# Mutating a minibinder against the PTS system N,N'-diacetylchitobiose-specific EIIA component

The target is the PTS system N,N'-diacetylchitobiose-specific EIIA component.

Target sequence: MDLEEQVMGIIINAGQSRSLCYEALRHAKNGQFTEAEGLMKEAQEFANQAHLVQTKLIEADEGSGKTKMTLVMVHAQDHLMTSMLAKELVTELIELHKRIA

Starting binder sequence: GPAERRLVDFVLEHPDSMSLDEARAARREVLRIWQDGDDDDDPDAVSIRELQVAAILLNYLIDERLAAAR

Computed backbone of the complex, before any changes:
Amino acid sequence: MDLEEQVMGIIINAGQSRSLCYEALRHAKNGQFTEAEGLMKEAQEFANQAHLVQTKLIEADEGSGKTKMTLVMVHAQDHLMTSMLAKELVTELIELHKRIA
Amino acid sequence: GPAERRLVDFVLEHPDSMSLDEARAARREVLRIWQDGDDDDDPDAVSIRELQVAAILLNYLIDERLAAAR
Repeated sequence: MDLEEQVMGIIINAGQSRSLCYEALRHAKNGQFTEAEGLMKEAQEFANQAHLVQTKLIEADEGSGKTKMTLVMVHAQDHLMTSMLAKELVTELIELHKRIA
Repeated sequence: GPAERRLVDFVLEHPDSMSLDEARAARREVLRIWQDGDDDDDPDAVSIRELQVAAILLNYLIDERLAAAR
């Protein structure tokens, strides 16, 4: 799989994961915790796929800095990192909404 | 093909014009086009770079719409 295909995979999978986190939080705000948890499981699956691709890119670089960074690659990294953070924060926000319900 | 070309061109040219539902449908189509692959002999083929940019724009729009609806 070449670099452009890997970048596309990160963008799509991280983007879907982040969107699912937003959806899950909306359900939790309405007390629909079973629905929220289901969406978070889906979000985790997409995040895992994106993270595996990024891990392979890091390993292929071997700490040498040989991997060319493009503007699109930077956006892919932003999608991945923000999707991972959103998952962690939304998990905590769902728990909070359960406690104050 | 010409429908896929038209969709991607629309996303690239008018990235802020779609509703949440339209943007979600467009993102599903971008994924389908990527999974189907392209035929380099097709004059209407969408490049991987165009798909990447379209996906980025759609991701931002979808999440902006989701955040606003909360």

All structures and changes in binding described here are computed predictions, not measurements.

## 1. L66K

Q: The starting binder is our first template, the best design so far. Its Leu66, on helix 3, rests against the target's Ser19, Tyr22 and Glu23. What does the mutation L66K do?

A: It is predicted to be very harmful. The variant cannot be placed reliably on the target, so there are no new contacts to inspect. Perhaps a charged, flexible lysine covers this patch less well than leucine.

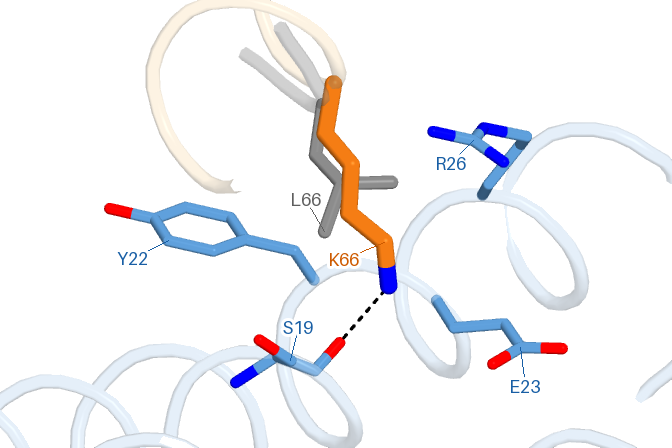
L66K beside target Ser19, Tyr22, Glu23 and Arg26, with the old side chain gray, the new one orange and target residues blue. Each close-up shows one of several predicted models, with close polar atoms joined by dashes; only those that persist from model to model count as bonds in the text.

## 2. N59D

Q: The binder's Asn59, on helix 3, lies against target His79 and hydrogen-bonds to both that residue and the backbone of target Ile11. How does the similarly shaped N59D fare?

A: The prediction is that it does great harm. Asp59 keeps only the hydrogen bond to His79. Aspartate lacks the amide's hydrogen-bond donor, which probably costs it the link to the target backbone.

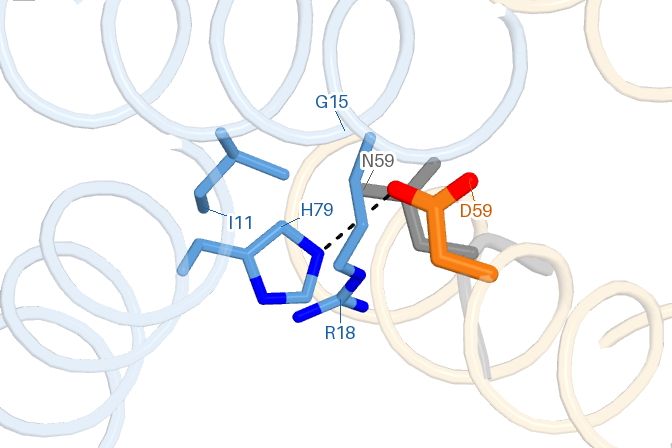
N59D with target Ile11, Gly15, Arg18 and His79.

## 3. R27K

Q: On binder helix 2, Arg27 hydrogen-bonds to the target's Gln16 and Ser19. What follows from R27K, which keeps the positive charge?

A: It is predicted to be harmless but no improvement, so the template keeps arginine. Lys27 only grazes target Ile12, Gly15 and Gln16, while binder Trp34 and Ala55 gain nonpolar contacts. The hydrogen bonds seem dispensable when a long, positive side chain remains.

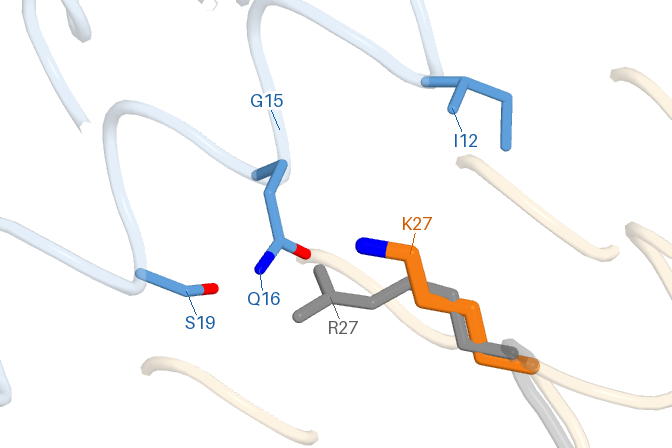
R27K with target Ile12, Gly15, Gln16 and Ser19.

## 4. D63L

Q: Asp63, on binder helix 3, forms a salt bridge with target Arg18, hydrogen-bonds to Ser19 and touches Tyr22. What happens with D63L?

A: This mutation is predicted to be strongly harmful. Leu63 lies against Arg18 and Tyr22, but both polar links disappear. Leucine apparently adds too little surface contact to pay for them.

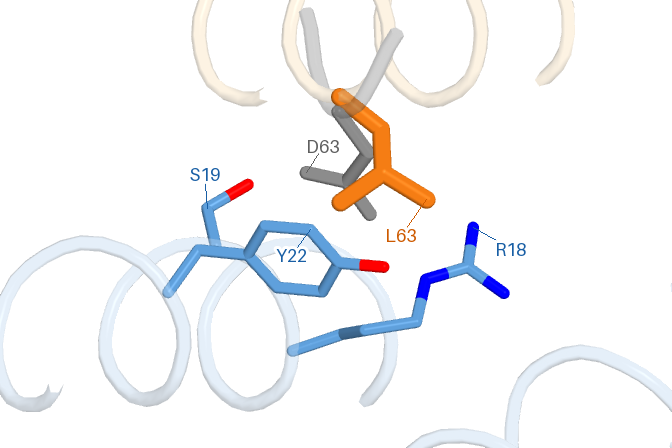
D63L with target Arg18, Ser19 and Tyr22.

## 5. L66N

Q: The template's Leu66 still covers target Ser19, Tyr22 and Glu23. What if L66N puts a neutral amide there?

A: The variant is predicted to be harmful. Asn66 stays against Tyr22 and hydrogen-bonds to target Arg26, but leaves Ser19 and Glu23. The new bond probably cannot make up for leucine's broader coverage.

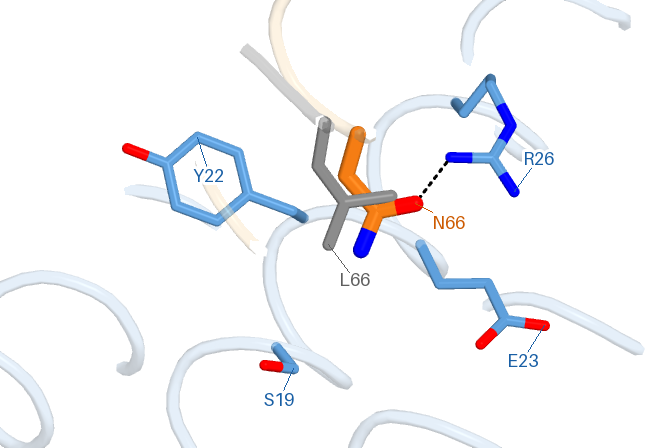
L66N with target Ser19, Tyr22, Glu23 and Arg26.

## 6. L66V

Q: L66V offers the same target patch, Ser19, Tyr22 and Glu23, a shorter hydrophobic side chain. How does it compare with leucine?

A: Valine is predicted to be very harmful, and Leu66 stays. Val66 reaches only Tyr22, and binder Ile56 and Tyr60 slip off target His79. Hydrophobicity alone seems insufficient: reach probably matters, and valine's branching near the backbone also suits helices poorly.

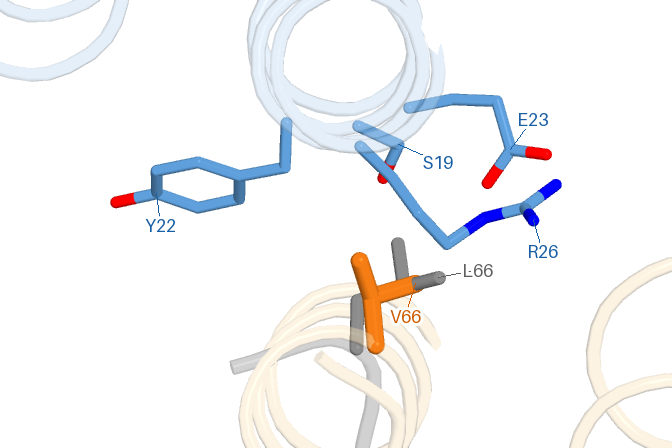
L66V with target Ser19, Tyr22, Glu23 and Arg26.

## 7. R70L

Q: Arg70, in the binder's tail just beyond helix 3, sits near the target's Lys29, which is also positive. What does R70L do?

A: It is predicted to be helpful, and this variant becomes the template. Leu70 settles against target Tyr22, Leu25 and Arg26. The gain plausibly comes both from removing charge repulsion and from adding nonpolar contact.

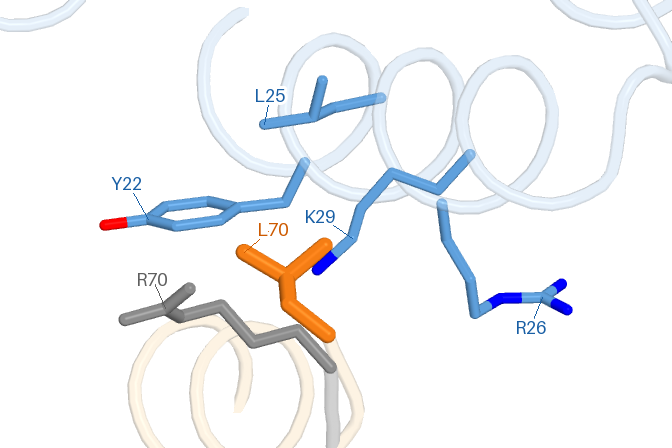
R70L with target Tyr22, Leu25, Arg26 and Lys29.

## 8. I62N

Q: Ile62, on binder helix 3, only brushes target Ser19. What should we expect from the polar replacement I62N?

A: A harmful effect is predicted. Asn62 is just as marginal a neighbor of Ser19, but binder Asp63 loses its hydrogen bond to that residue and binder Asn59 leaves target Gly15. Isoleucine may help indirectly, by holding its helix in position.

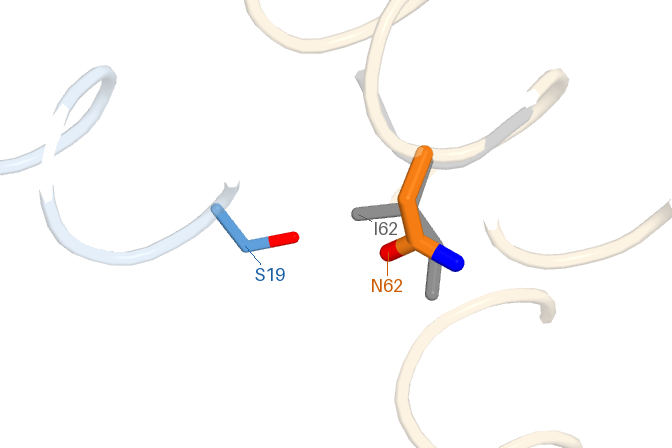
I62N with target Ser19.

## 9. I56R

Q: The binder's Ile56, on helix 3, sits against target Ile11, His75 and His79. How does the longer, charged side chain of I56R fare?

A: It is predicted to be harmful. Arg56 keeps those partners and adds a hydrogen bond to His75, while binder Gln52 loses contact with target Val72. Placing a charge on this partly nonpolar surface may cost more than the bond returns.

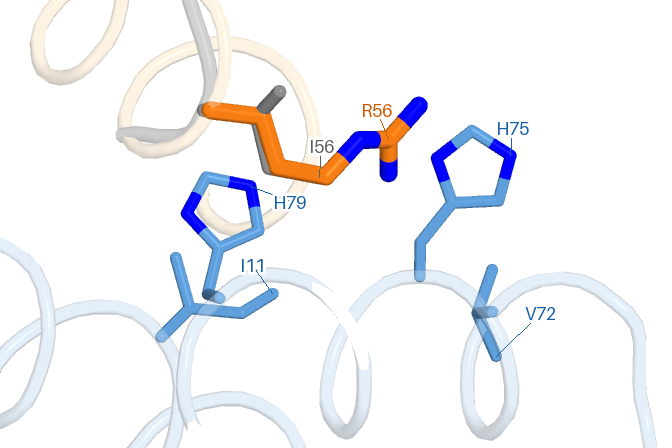
I56R with target Ile11, Val72, His75 and His79.

## 10. R27Q

Q: Binder Arg27 still hydrogen-bonds to target Gln16 and Ser19. What about R27Q, which is polar but uncharged?

A: Glutamine is predicted to be severely harmful. Gln27 scarcely reaches Gln16, and binder Asp63 loses its bond to Ser19. Since lysine also gives up arginine's hydrogen bonds yet is tolerated, length or positive charge is probably what counts here.

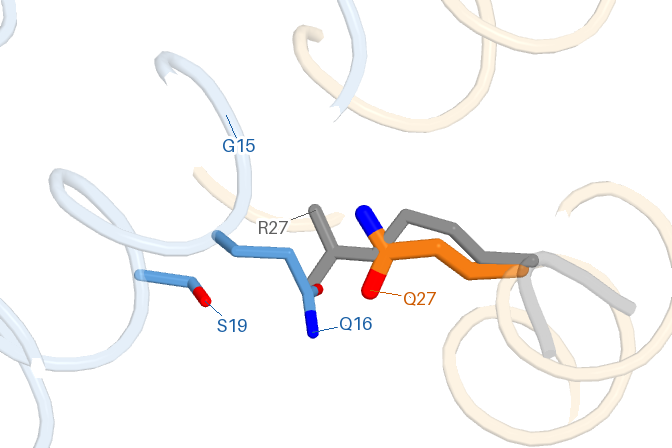
R27Q with target Gly15, Gln16 and Ser19.

## 11. V30I

Q: Val30, on binder helix 2, makes faint contact with target Met8 and Ile12. What does the extra carbon of V30I bring?

A: The change is predicted to be neutral and is not kept. Ile30 merely skims Met8, so neither side chain seems to contribute much to the interface.

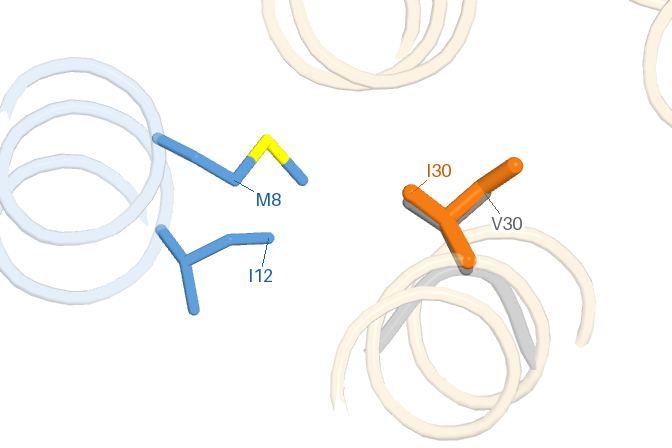
V30I with target Met8 and Ile12.

## 12. D63F

Q: Binder Asp63 has its salt bridge to target Arg18, its hydrogen bond to Ser19 and its contact with Tyr22. What happens when D63F introduces an aromatic ring?

A: It is predicted to be harmless, though without benefit, so Asp63 stays. Phe63 spreads across target Gly15, Arg18, Tyr22 and His79. This wider contact may repay the lost polar links where leucine's does not, although the two variants come from different templates.

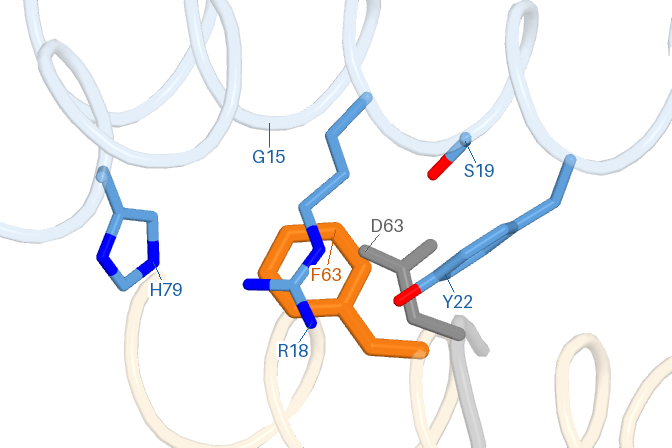
D63F with target Gly15, Arg18, Ser19, Tyr22 and His79.

## 13. I56L

Q: Binder Ile56 contacts target Ile11, His75 and His79. I56L keeps the size and moves the branch point. What is the effect?

A: The mutation is predicted to be helpful and joins R70L in the template. Leu56 holds the same partners and also reaches target Val72. Elsewhere, binder Asp63 draws against target Arg18, and the backbone of binder Leu70 hydrogen-bonds to target Lys29. With the chemistry nearly unchanged, better shape fit is the likely reason.

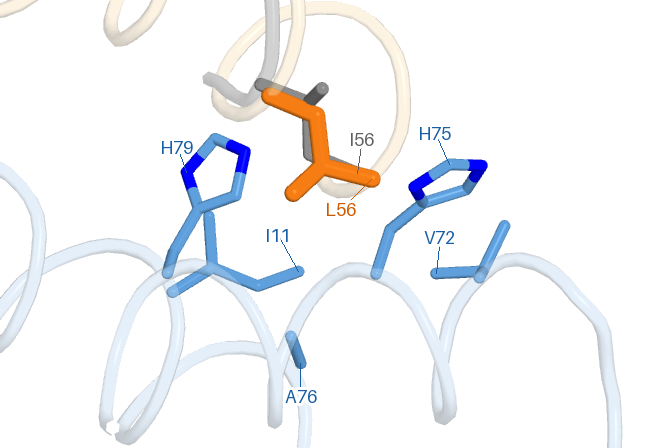
I56L with target Ile11, Val72, His75, Ala76 and His79.

## 14. R24K

Q: Arg24, on binder helix 2, forms a salt bridge with target Glu23. How does R24K compare?

A: Lysine is predicted to be neutral, and the template is unchanged. Lys24 makes the same salt bridge, which suggests that either positive group serves.

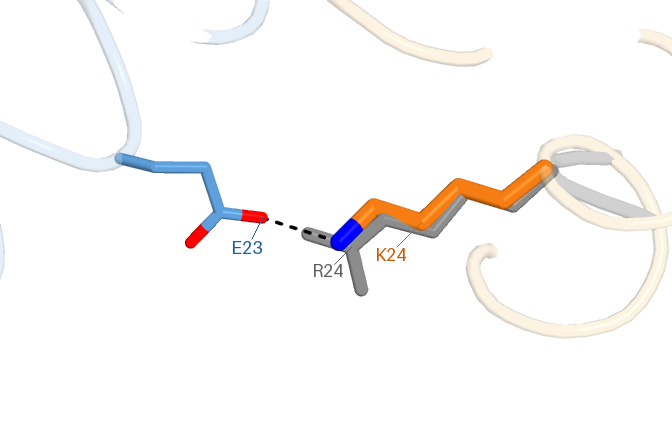
R24K with target Glu23.

## 15. I62H

Q: Binder Ile62 remains at the fringe of target Ser19. What comes of introducing a polar ring with I62H?

A: It is predicted to be highly harmful. His62 hardly meets Ser19 either, and the contacts do not explain the result. Since asparagine also fares poorly, the binder's own fold may need a hydrophobic residue here.

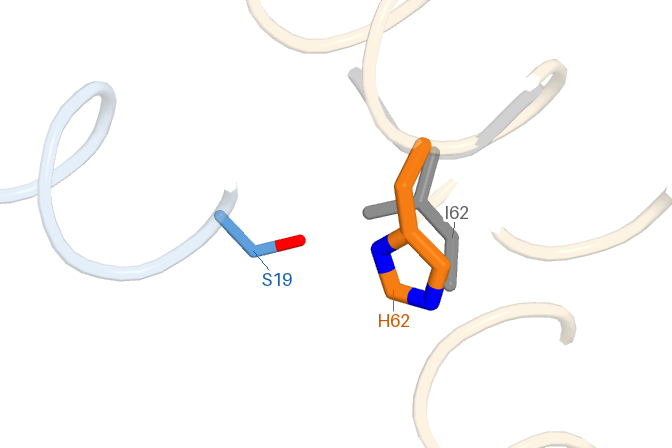
I62H with target Ser19.

## 16. Y60D

Q: In the current template, Tyr60 on helix 3 only lightly touches target Arg18 and His79. What happens when Y60D trades the ring for a small acid?

A: The trade is predicted to be helpful, and the template takes it up. Asp60 forms a salt bridge with Arg18 and a hydrogen bond to His79. These links probably outweigh the losses elsewhere: binder Arg27's bond to target Gln16 and binder Leu56's contact with target Val72.

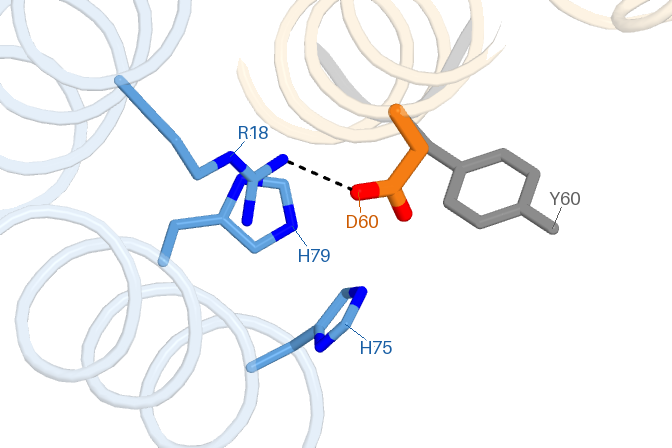
Y60D with target Arg18, His75 and His79.

## 17. V53W

Q: Val53, on binder helix 3, just reaches target Val72. What does the much bulkier V53W do?

A: It is predicted to be neither helpful nor harmful, so Val53 stays. Trp53 lies across target Leu71, Val72 and His75. The contacts alone do not show why this added surface brings no gain.

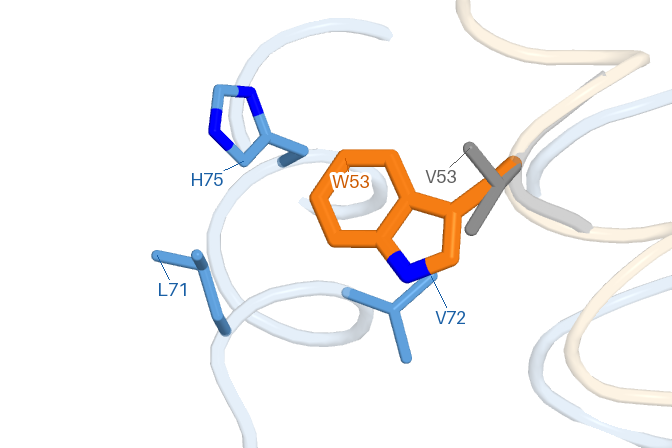
V53W with target Leu71, Val72 and His75.

## The best design and what the target wants

The best design carries R70L+I56L+Y60D. Together these mutations are predicted to be very helpful relative to the start, and the interface is modelled with confidence.

Final binder sequence: GPAERRLVDFVLEHPDSMSLDEARAARREVLRIWQDGDDDDDPDAVSIRELQVAALLLNDLIDERLAAAL

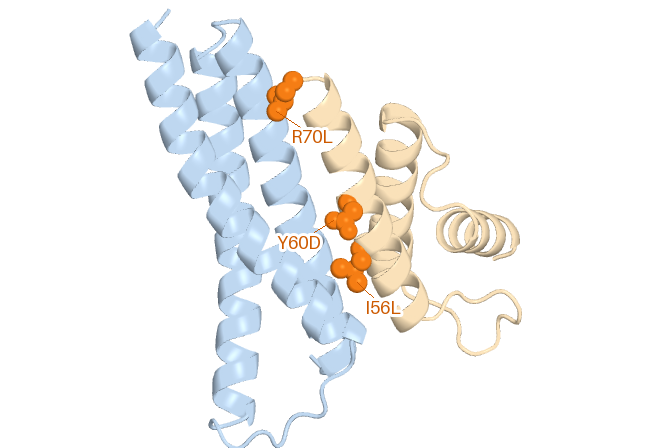
The final complex, with the target pale blue, the binder pale orange and the side chains of R70L+I56L+Y60D as orange spheres.

The predictions favor a binder whose helix 3 carries most of the interface, supported by helix 2. At one end, binder Trp34, Ile48, Leu51 and Gln52 surround target Met8, while binder Arg49 pairs with target Glu4. These positions are never mutated, so their preferences remain open.

In the middle, the predictions favor leucine at binder position 56, against target Ile11, His75 and His79, and asparagine at 59, bonded to the target backbone. Aspartates at binder positions 60 and 63 pair with target Arg18, although phenylalanine is tolerated at 63. At the far end, leucines at binder positions 66 and 70 cover target Tyr22 and its neighbors. On binder helix 2, positions 24 and 27 accept either arginine or lysine.

Within the binder, the predictions argue against arginine at 56 or 70, aspartate at 59, glutamine at 27, leucine at 63, and shorter or polar side chains at 66. They also disfavor polar replacements for Ile62, even though that residue hardly meets the target.